The binder covers a helical surface of a four-helix bundle protein from Pseudomonadota, where charged and polar side chains lie among hydrophobic ones. The binder is a 117-residue nanobody (VHH), and the target sequence may be one domain of a larger protein.

Target: MFVKYDELRVYKLAYSSALDIHHQSLQFPKIEQYGGLADQLRCSSKSICANIAEGLEKLSSRDEEKRFLSIARGSCAEVIIWLKFCRDLKYLSAESSAQFIQNYDDISKMIYAMIQKRKKNS

Starting nanobody: QVQLAESGGGLVQPGGSLRLSCSASGGSVLPYMMGWYRQAPGKQRELVASILGIFAPITNYADSVKGRFTISRDNVEKRVYLEMNNLKPEDTAVYYCNAERGNGEYWGQGTQVTVSS

Backbone model:
Amino acid sequence: MFVKYDELRVYKLAYSSALDIHHQSLQFPKIEQYGGLADQLRCSSKSICANIAEGLEKLSSRDEEKRFLSIARGSCAEVIIWLKFCRDLKYLSAESSAQFIQNYDDISKMIYAMIQKRKKNS
Amino acid sequence: QVQLAESGGGLVQPGGSLRLSCSASGGSVLPYMMGWYRQAPGKQRELVASILGIFAPITNYADSVKGRFTISRDNVEKRVYLEMNNLKPEDTAVYYCNAERGNGEYWGQGTQVTVSS
Repeated sequence: MFVKYDELRVYKLAYSSALDIHHQSLQFPKIEQYGGLADQLRCSSKSICANIAEGLEKLSSRDEEKRFLSIARGSCAEVIIWLKFCRDLKYLSAESSAQFIQNYDDISKMIYAMIQKRKKNS
Repeated sequence: QVQLAESGGGLVQPGGSLRLSCSASGGSVLPYMMGWYRQAPGKQRELVASILGIFAPITNYADSVKGRFTISRDNVEKRVYLEMNNLKPEDTAVYYCNAERGNGEYWGQGTQVTVSS
């Protein structure tokens, strides 16, 4: 049974997280806004959403689905790396950084479980 | 392991106001997906309000409470609030805090709200 991607809990979470990243990145120093940490965060966080959506298209094969989900999970790791820089550079508070990092770790684990389920059934 | 505790319920006259609070413990951060549900005697539990996100949150409300109730979150204090204004007898119910983290779902014990003259 194929589930439309925007009904998935993981997609809703990734989408909301990307909006929060976008909102918070606007307060970063101007030097970071173009090609810097703000730009990297916005790109990586939105890439998670795009890859989940592409992998879950009804025309995607099982191998394509797993490939796109793997790319999305890699983008989770990338976002976490950028968030640690933002924390240590004081662009984000410790509290906000911890919230985002935990959230992207949760998303990564949810995607991992989806990948494992596809491997098991193929 | 998220543990949720509600407070702020009570008896109030029609037209009155209450503020419900839900504290979350057992984790380092407040869950990203949180909400309030209610269950009146003899009825099924229904969604009242939900909040998804931290800084640009997406909120949803049951049609019966739109314009009267407001959900909000305080990430520093790890609390979610439900501001209930212009309360009506049909708002009488046990109100439950709900949280979702990853694939897990968590509920509080509930707090009674009674609207009666």

Numbering is sequential along each chain and follows no antibody scheme. All structures and shifts in binding described here come from computation, and none has been measured.

The site spans two stretches of the target, roughly R9 to Q24 and S96 to M110. In the starting model, the binder's CDR1 lies against both, CDR2 runs along the first and reaches into the second, and CDR3 meets target R9. Every change is in the nanobody. Each candidate is built on and compared with the template, the best design up to that point.

The first candidate, Y32->F in CDR1, is predicted to bind worse. Binder Y32 rests against target L13, S16, S17 and N103 and hydrogen-bonds to target D20. With phenylalanine, the model finds no reliable placement for the nanobody. Only the hydroxyl is removed, which suggests that its bond to the aspartate helps position the loop. The starting design remains the template.

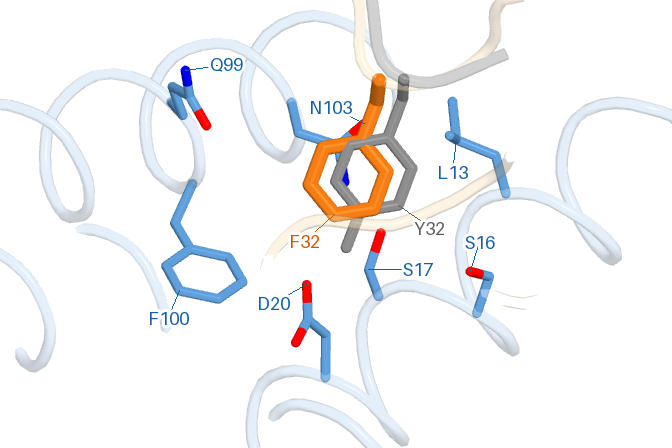
Y32->F is shown with target L13, S16, S17, D20 and N103, with the old side chain in gray, the new one in orange and target residues in blue. Dashes in these pictures mark polar contacts in a single prediction; the description keeps to bonds found in a majority of the models.

F55->W, in CDR2, is predicted to boost binding greatly. The phenylalanine lies against target D20, H23, Q24, S96 and F100, and its backbone hydrogen-bonds to D20. Tryptophan keeps all of this and also reaches target Q99, while binder Y32 settles against D20. The larger ring probably fills the space between the two target stretches more completely. This candidate becomes the template.

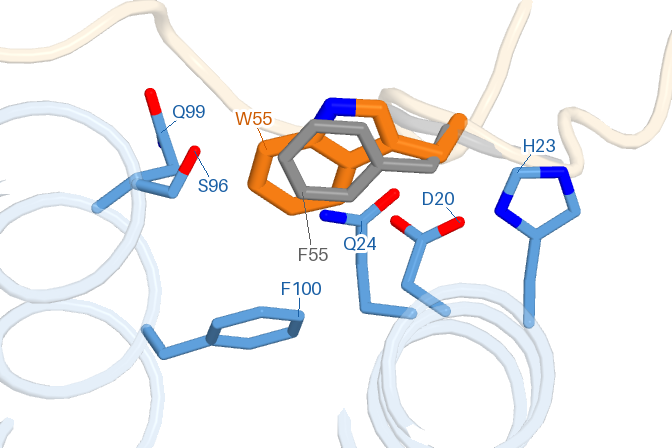
F55->W is shown among target D20, H23, Q24, S96, Q99 and F100.

Combining I54->T in CDR2 with N103->D in CDR3 gives a candidate far inferior by the score. Threonine still hydrogen-bonds to target D20 but lacks the isoleucine's contact with target Q99. Binder residue 103 stays peripheral, grazing target K109 instead of R9 and M110. Despite some new contacts with target L13 and Q102, binder I58 leaves target Y15 and L19. Lost nonpolar contact may explain the decline, but neither change can be singled out.

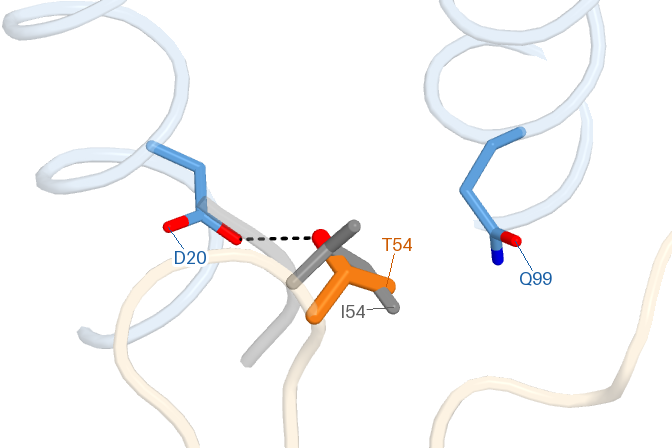
I54->T is shown beside target D20 and Q99.

A56->N is predicted to diminish binding sharply. This CDR2 alanine bonds to target D20 through its backbone, and asparagine adds a side-chain hydrogen bond to the same residue. However, binder W55 loses its own backbone bond to D20, and binder Y32 no longer rests against target S17 and D20. The bigger side chain appears to disturb the existing arrangement around the aspartate.

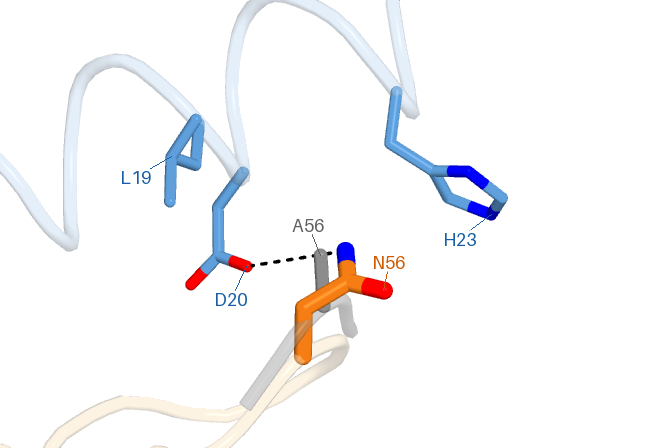
A56->N is shown near target L19, D20 and H23.

With Y32->A and L52->M together, the nanobody is predicted to bind much worse. Alanine only skims target L13 and N103, giving up the tyrosine's broad contact and its bond to target D20. In CDR2, methionine retains the leucine's contact with target K12 and backbone bond to S16, but lies against L13 in place of S16. Binder W55 also loses target H23, and binder I58 loses Y15 and L19. The missing ring is a plausible cause, though the pair does not isolate it.

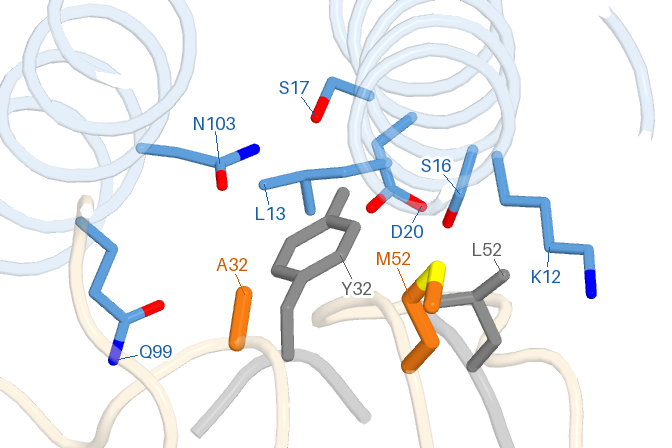
Y32->A and L52->M are shown with target K12, L13, S16, S17 and D20.

The candidate carrying Y32->F and R101->S is far inferior by the score, and its binding position is unresolved. In the template, R101 of CDR3 makes only glancing contact with target D106. Y32->F alone has the same unsettling effect on the starting design, so the absent hydroxyl is the likelier cause, although the serine may contribute.

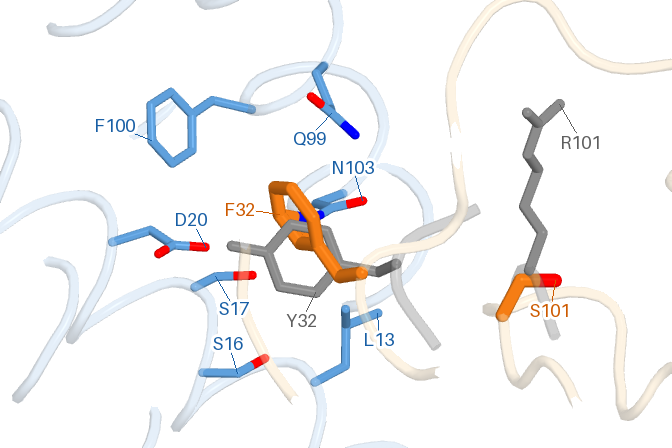
Y32->F, paired with R101->S, is shown with target L13, S16, S17, D20 and N103.

W55->S is predicted to diminish binding heavily. No dependable complex emerges, so the new contacts are unknown. Serine is presumably too small to span the surface from target H23 and Q24 to F100 that the tryptophan covers.

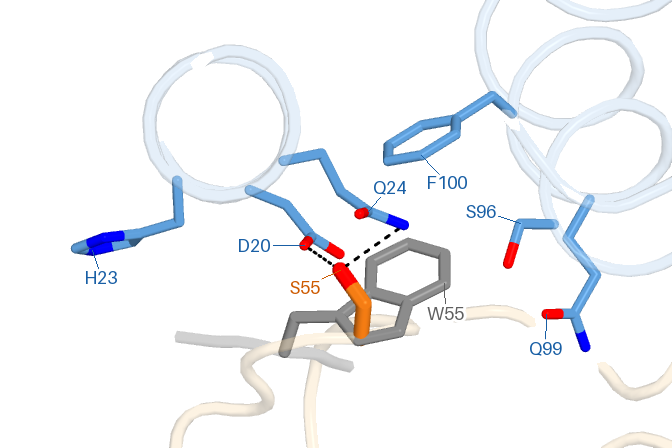
W55->S is shown with target D20, H23, Q24, S96, Q99 and F100.

A large drop in predicted binding follows I54->G. The backbone bond to target D20 survives, but the contact with target Q99 disappears with the side chain. Binder W55 also loses target Q24 and S96, and binder Y32 loses S17. The isoleucine may therefore brace its aromatic neighbours, whereas glycine leaves a gap and a more flexible loop.

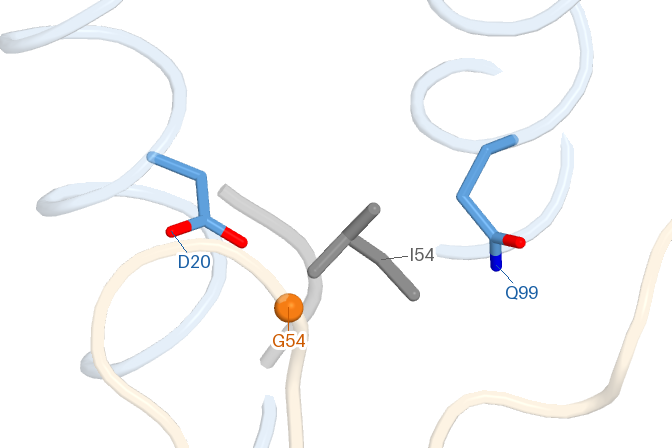
I54->G is shown beside target D20 and Q99.

R101->K leaves predicted binding essentially unchanged. The arginine only brushes target D106, and lysine keeps the positive charge without any persistent target contact. Elsewhere, gains and losses seem to balance: binder M33 gains target L13, for example, while binder V29 loses target Q102. The template keeps its arginine.

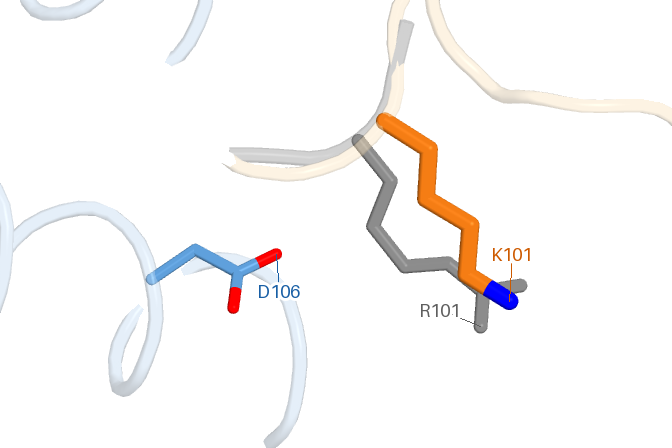
R101->K is shown near target D106.

The W55->N candidate is predicted to bind far worse, and the model cannot place it with confidence. An amide could in principle hydrogen-bond to target H23, Q24 or S96, but it offers little of the indole's flat surface. As with serine, polarity seems a poor substitute for a ring here.

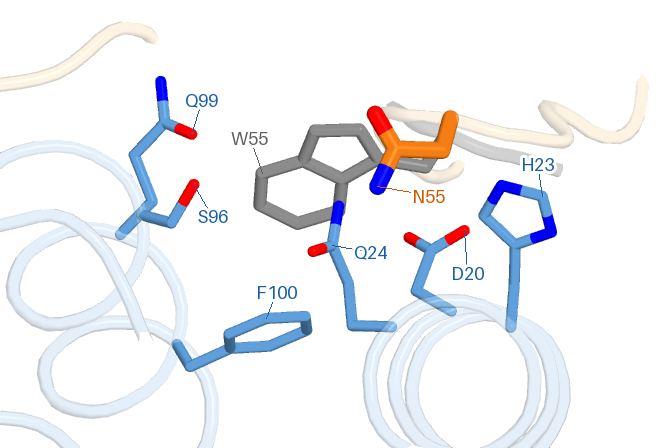
W55->N is shown with target D20, H23, Q24, S96, Q99 and F100.

Y32->E together with N103->H is much inferior by the score, with no well-defined binding mode. Glutamate removes the ring and would bring a negative charge close to target D20, both plausible penalties. Binder N103 has only marginal contact with target R9 and M110 in the template, but the histidine's share in the result is unknown.

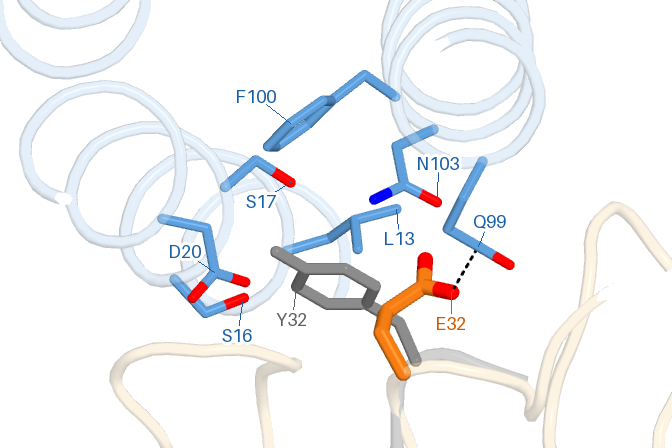
Y32->E is shown with target L13, S16, S17, D20 and N103.

A candidate with L30->V and W55->Y is about level with the template by the score. In CDR1, valine preserves the leucine's backbone bond to target Q99. Tyrosine keeps the backbone bond to target D20 and lies against D20, H23, Q24 and F100. It loses the tryptophan's close fit against target S96 and Q99 but hydrogen-bonds to S96, which may compensate. Neither change is carried forward.

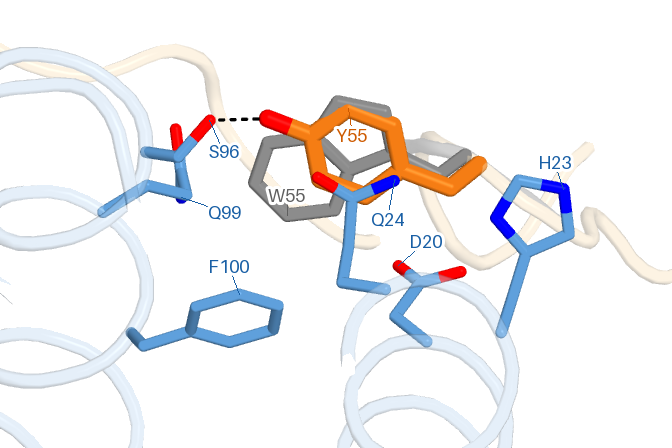
W55->Y is shown among target D20, H23, Q24, S96, Q99 and F100.

M33->E with W55->F is predicted to diminish binding. The CDR1 methionine has no stable target contact in the template, whereas glutamate touches target R9 and L13 and forms a salt bridge with R9. Phenylalanine loses target H23 and Q99, and binder I58 loses Y15 and L19. The decline agrees with the earlier comparison of the two rings at position 55, and the salt bridge's own value remains unclear.

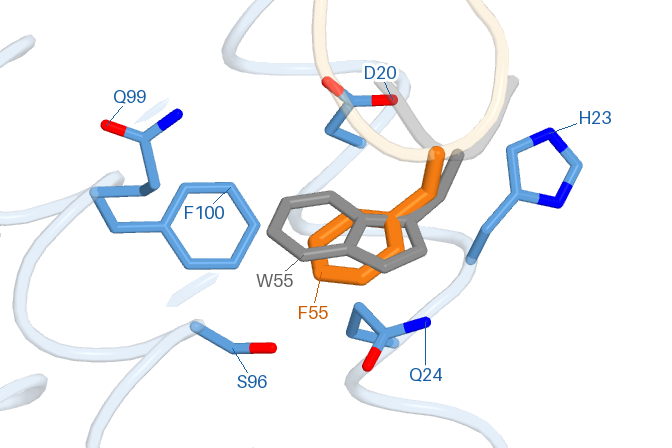
W55->F is shown among target D20, H23, Q24, S96, Q99 and F100.

For L52->F, the prediction is weaker binding. Phenylalanine keeps the contact with target K12 but loses both the leucine's fit against target S16 and its backbone bond to that serine. A rigid ring is probably too bulky to let this part of CDR2 sit close to the helix.

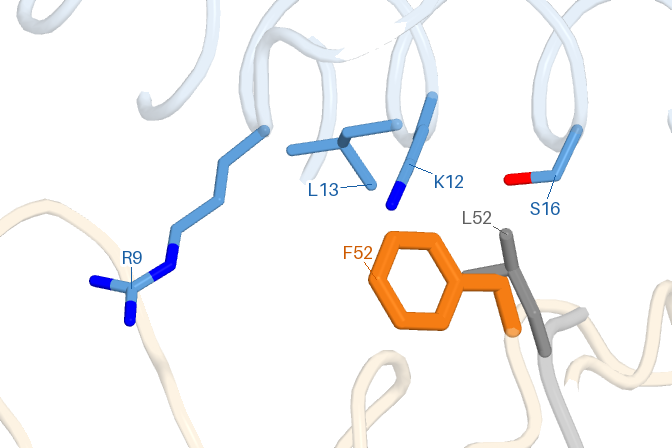
L52->F is shown with target R9, K12, L13 and S16.

The pair L30->A and Y32->K is predicted to bind far worse and yields no trustworthy complex. Binder L30 bonds to target Q99 through its backbone, which alanine could also do. Lysine might pair with target D20, but it lacks the tyrosine's flat ring. That loss fits the other results at position 32, though the two changes are not separated.

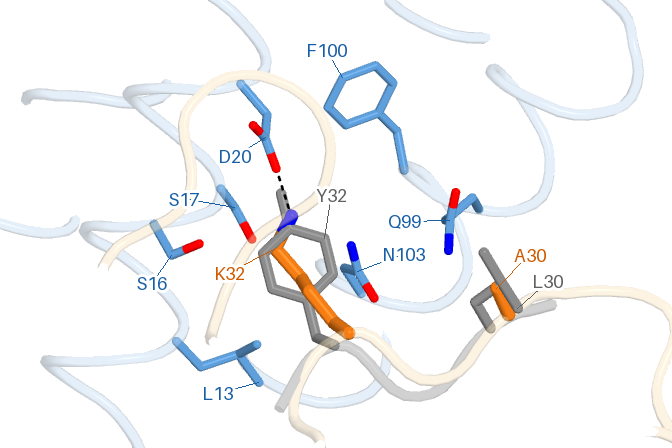
Y32->K and L30->A are shown with target L13, S16, S17, D20, Q99 and N103.

Introducing W55->R and G104->A is predicted to diminish binding severely, leaving the nanobody's placement uncertain. Arginine is long, but it is charged and flexible and probably cannot reproduce the indole's fit against target H23 and F100. G104, in CDR3, only grazes target R9, and the effect of alanine there is not isolated.

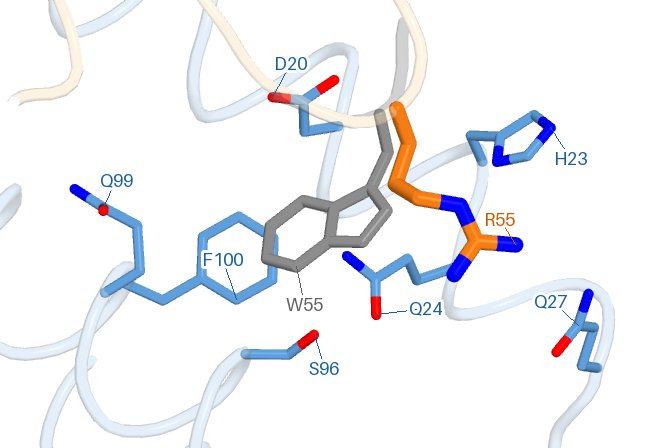
W55->R is shown with target D20, H23, Q24, Q27, S96, Q99 and F100.

I58->L combined with G104->S is predicted to boost binding. In CDR2, leucine lies against target Y15 and L19 just as isoleucine does, and the serine has no lasting target contact where glycine grazed target R9. These contacts do not explain the gain. A closer hydrophobic fit or a steadier CDR3 is possible, but neither change can take the credit alone. This candidate becomes the template.

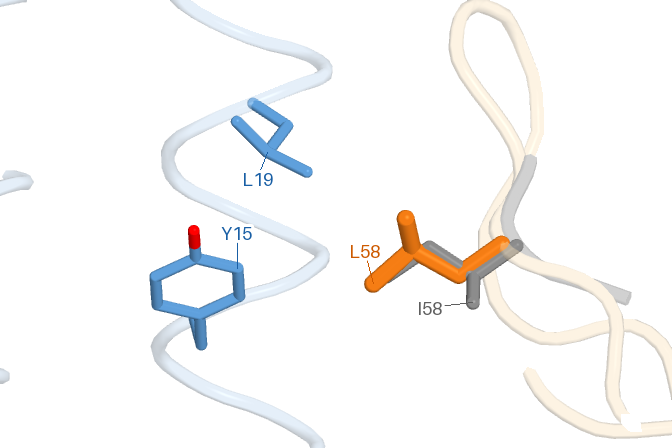
I58->L is shown beside target Y15 and L19.

The candidate with L52->G and G53->A is far inferior by the score and has no convincing bound position. In the template, both residues bond to target S16 through the backbone, and L52 also lies against target K12 and S16. Removing the leucine side chain while adding a methyl group next door may reshape the CDR2 turn, though either change could be responsible.

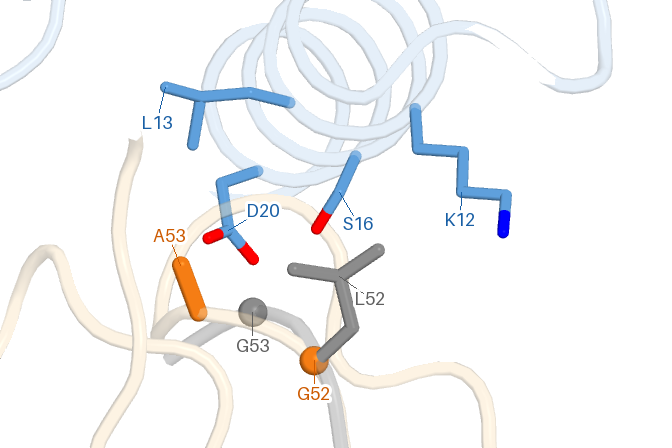
L52->G and G53->A are shown laid onto the template's pose, with target K12, L13, S16 and D20.

The best design overall carries F55->W, I58->L and G104->S. It is predicted to bind far better than the starting nanobody, and its modelled interface is moderately confident.

Final nanobody: QVQLAESGGGLVQPGGSLRLSCSASGGSVLPYMMGWYRQAPGKQRELVASILGIWAPLTNYADSVKGRFTISRDNVEKRVYLEMNNLKPEDTAVYYCNAERGNSEYWGQGTQVTVSS

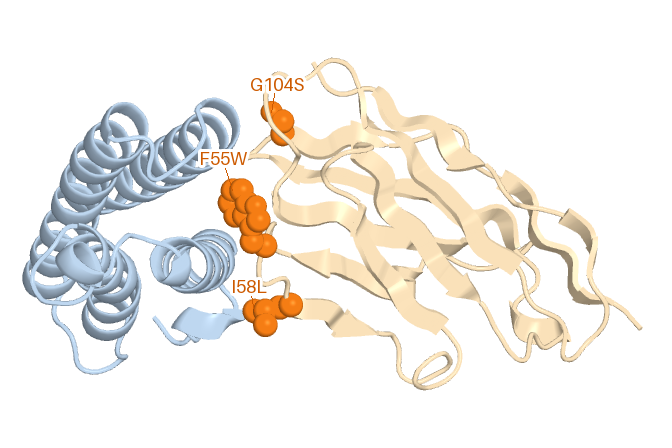
The whole final complex is shown with the target in pale blue, the binder in pale orange and the side chains that differ from the start as orange spheres.

Against this target, the predictions favor an interface organized around target D20, which hydrogen-bonds to binder Y32 and to the backbone of binder residues 54 to 56. Position 32 calls for tyrosine, apparently for both its ring and its hydroxyl. Position 55 calls for a large aromatic residue against target H23, Q24 and F100: tryptophan outperforms phenylalanine, and tyrosine is comparable when paired with V30.

Around these residues, the predictions favor binder L52 and G53 against target S16, isoleucine at 54 against target Q99, a small alanine at 56, and an aliphatic side chain at 58 against target Y15 and L19, best as leucine in combination with S104. Binder V29 and L30 meet the target around Q99, and CDR3 holds target R9 through a salt bridge from E100 and hydrogen bonds from G102 and N103, although the importance of these contacts is not isolated. Binder position 101 accepts arginine or lysine.

The predictions argue against replacing Y32, putting a non-aromatic residue at 55, stripping the side chain from 54, or adding a ring at 52. They also disfavor a new polar contact that displaces existing ones, as asparagine at 56 does.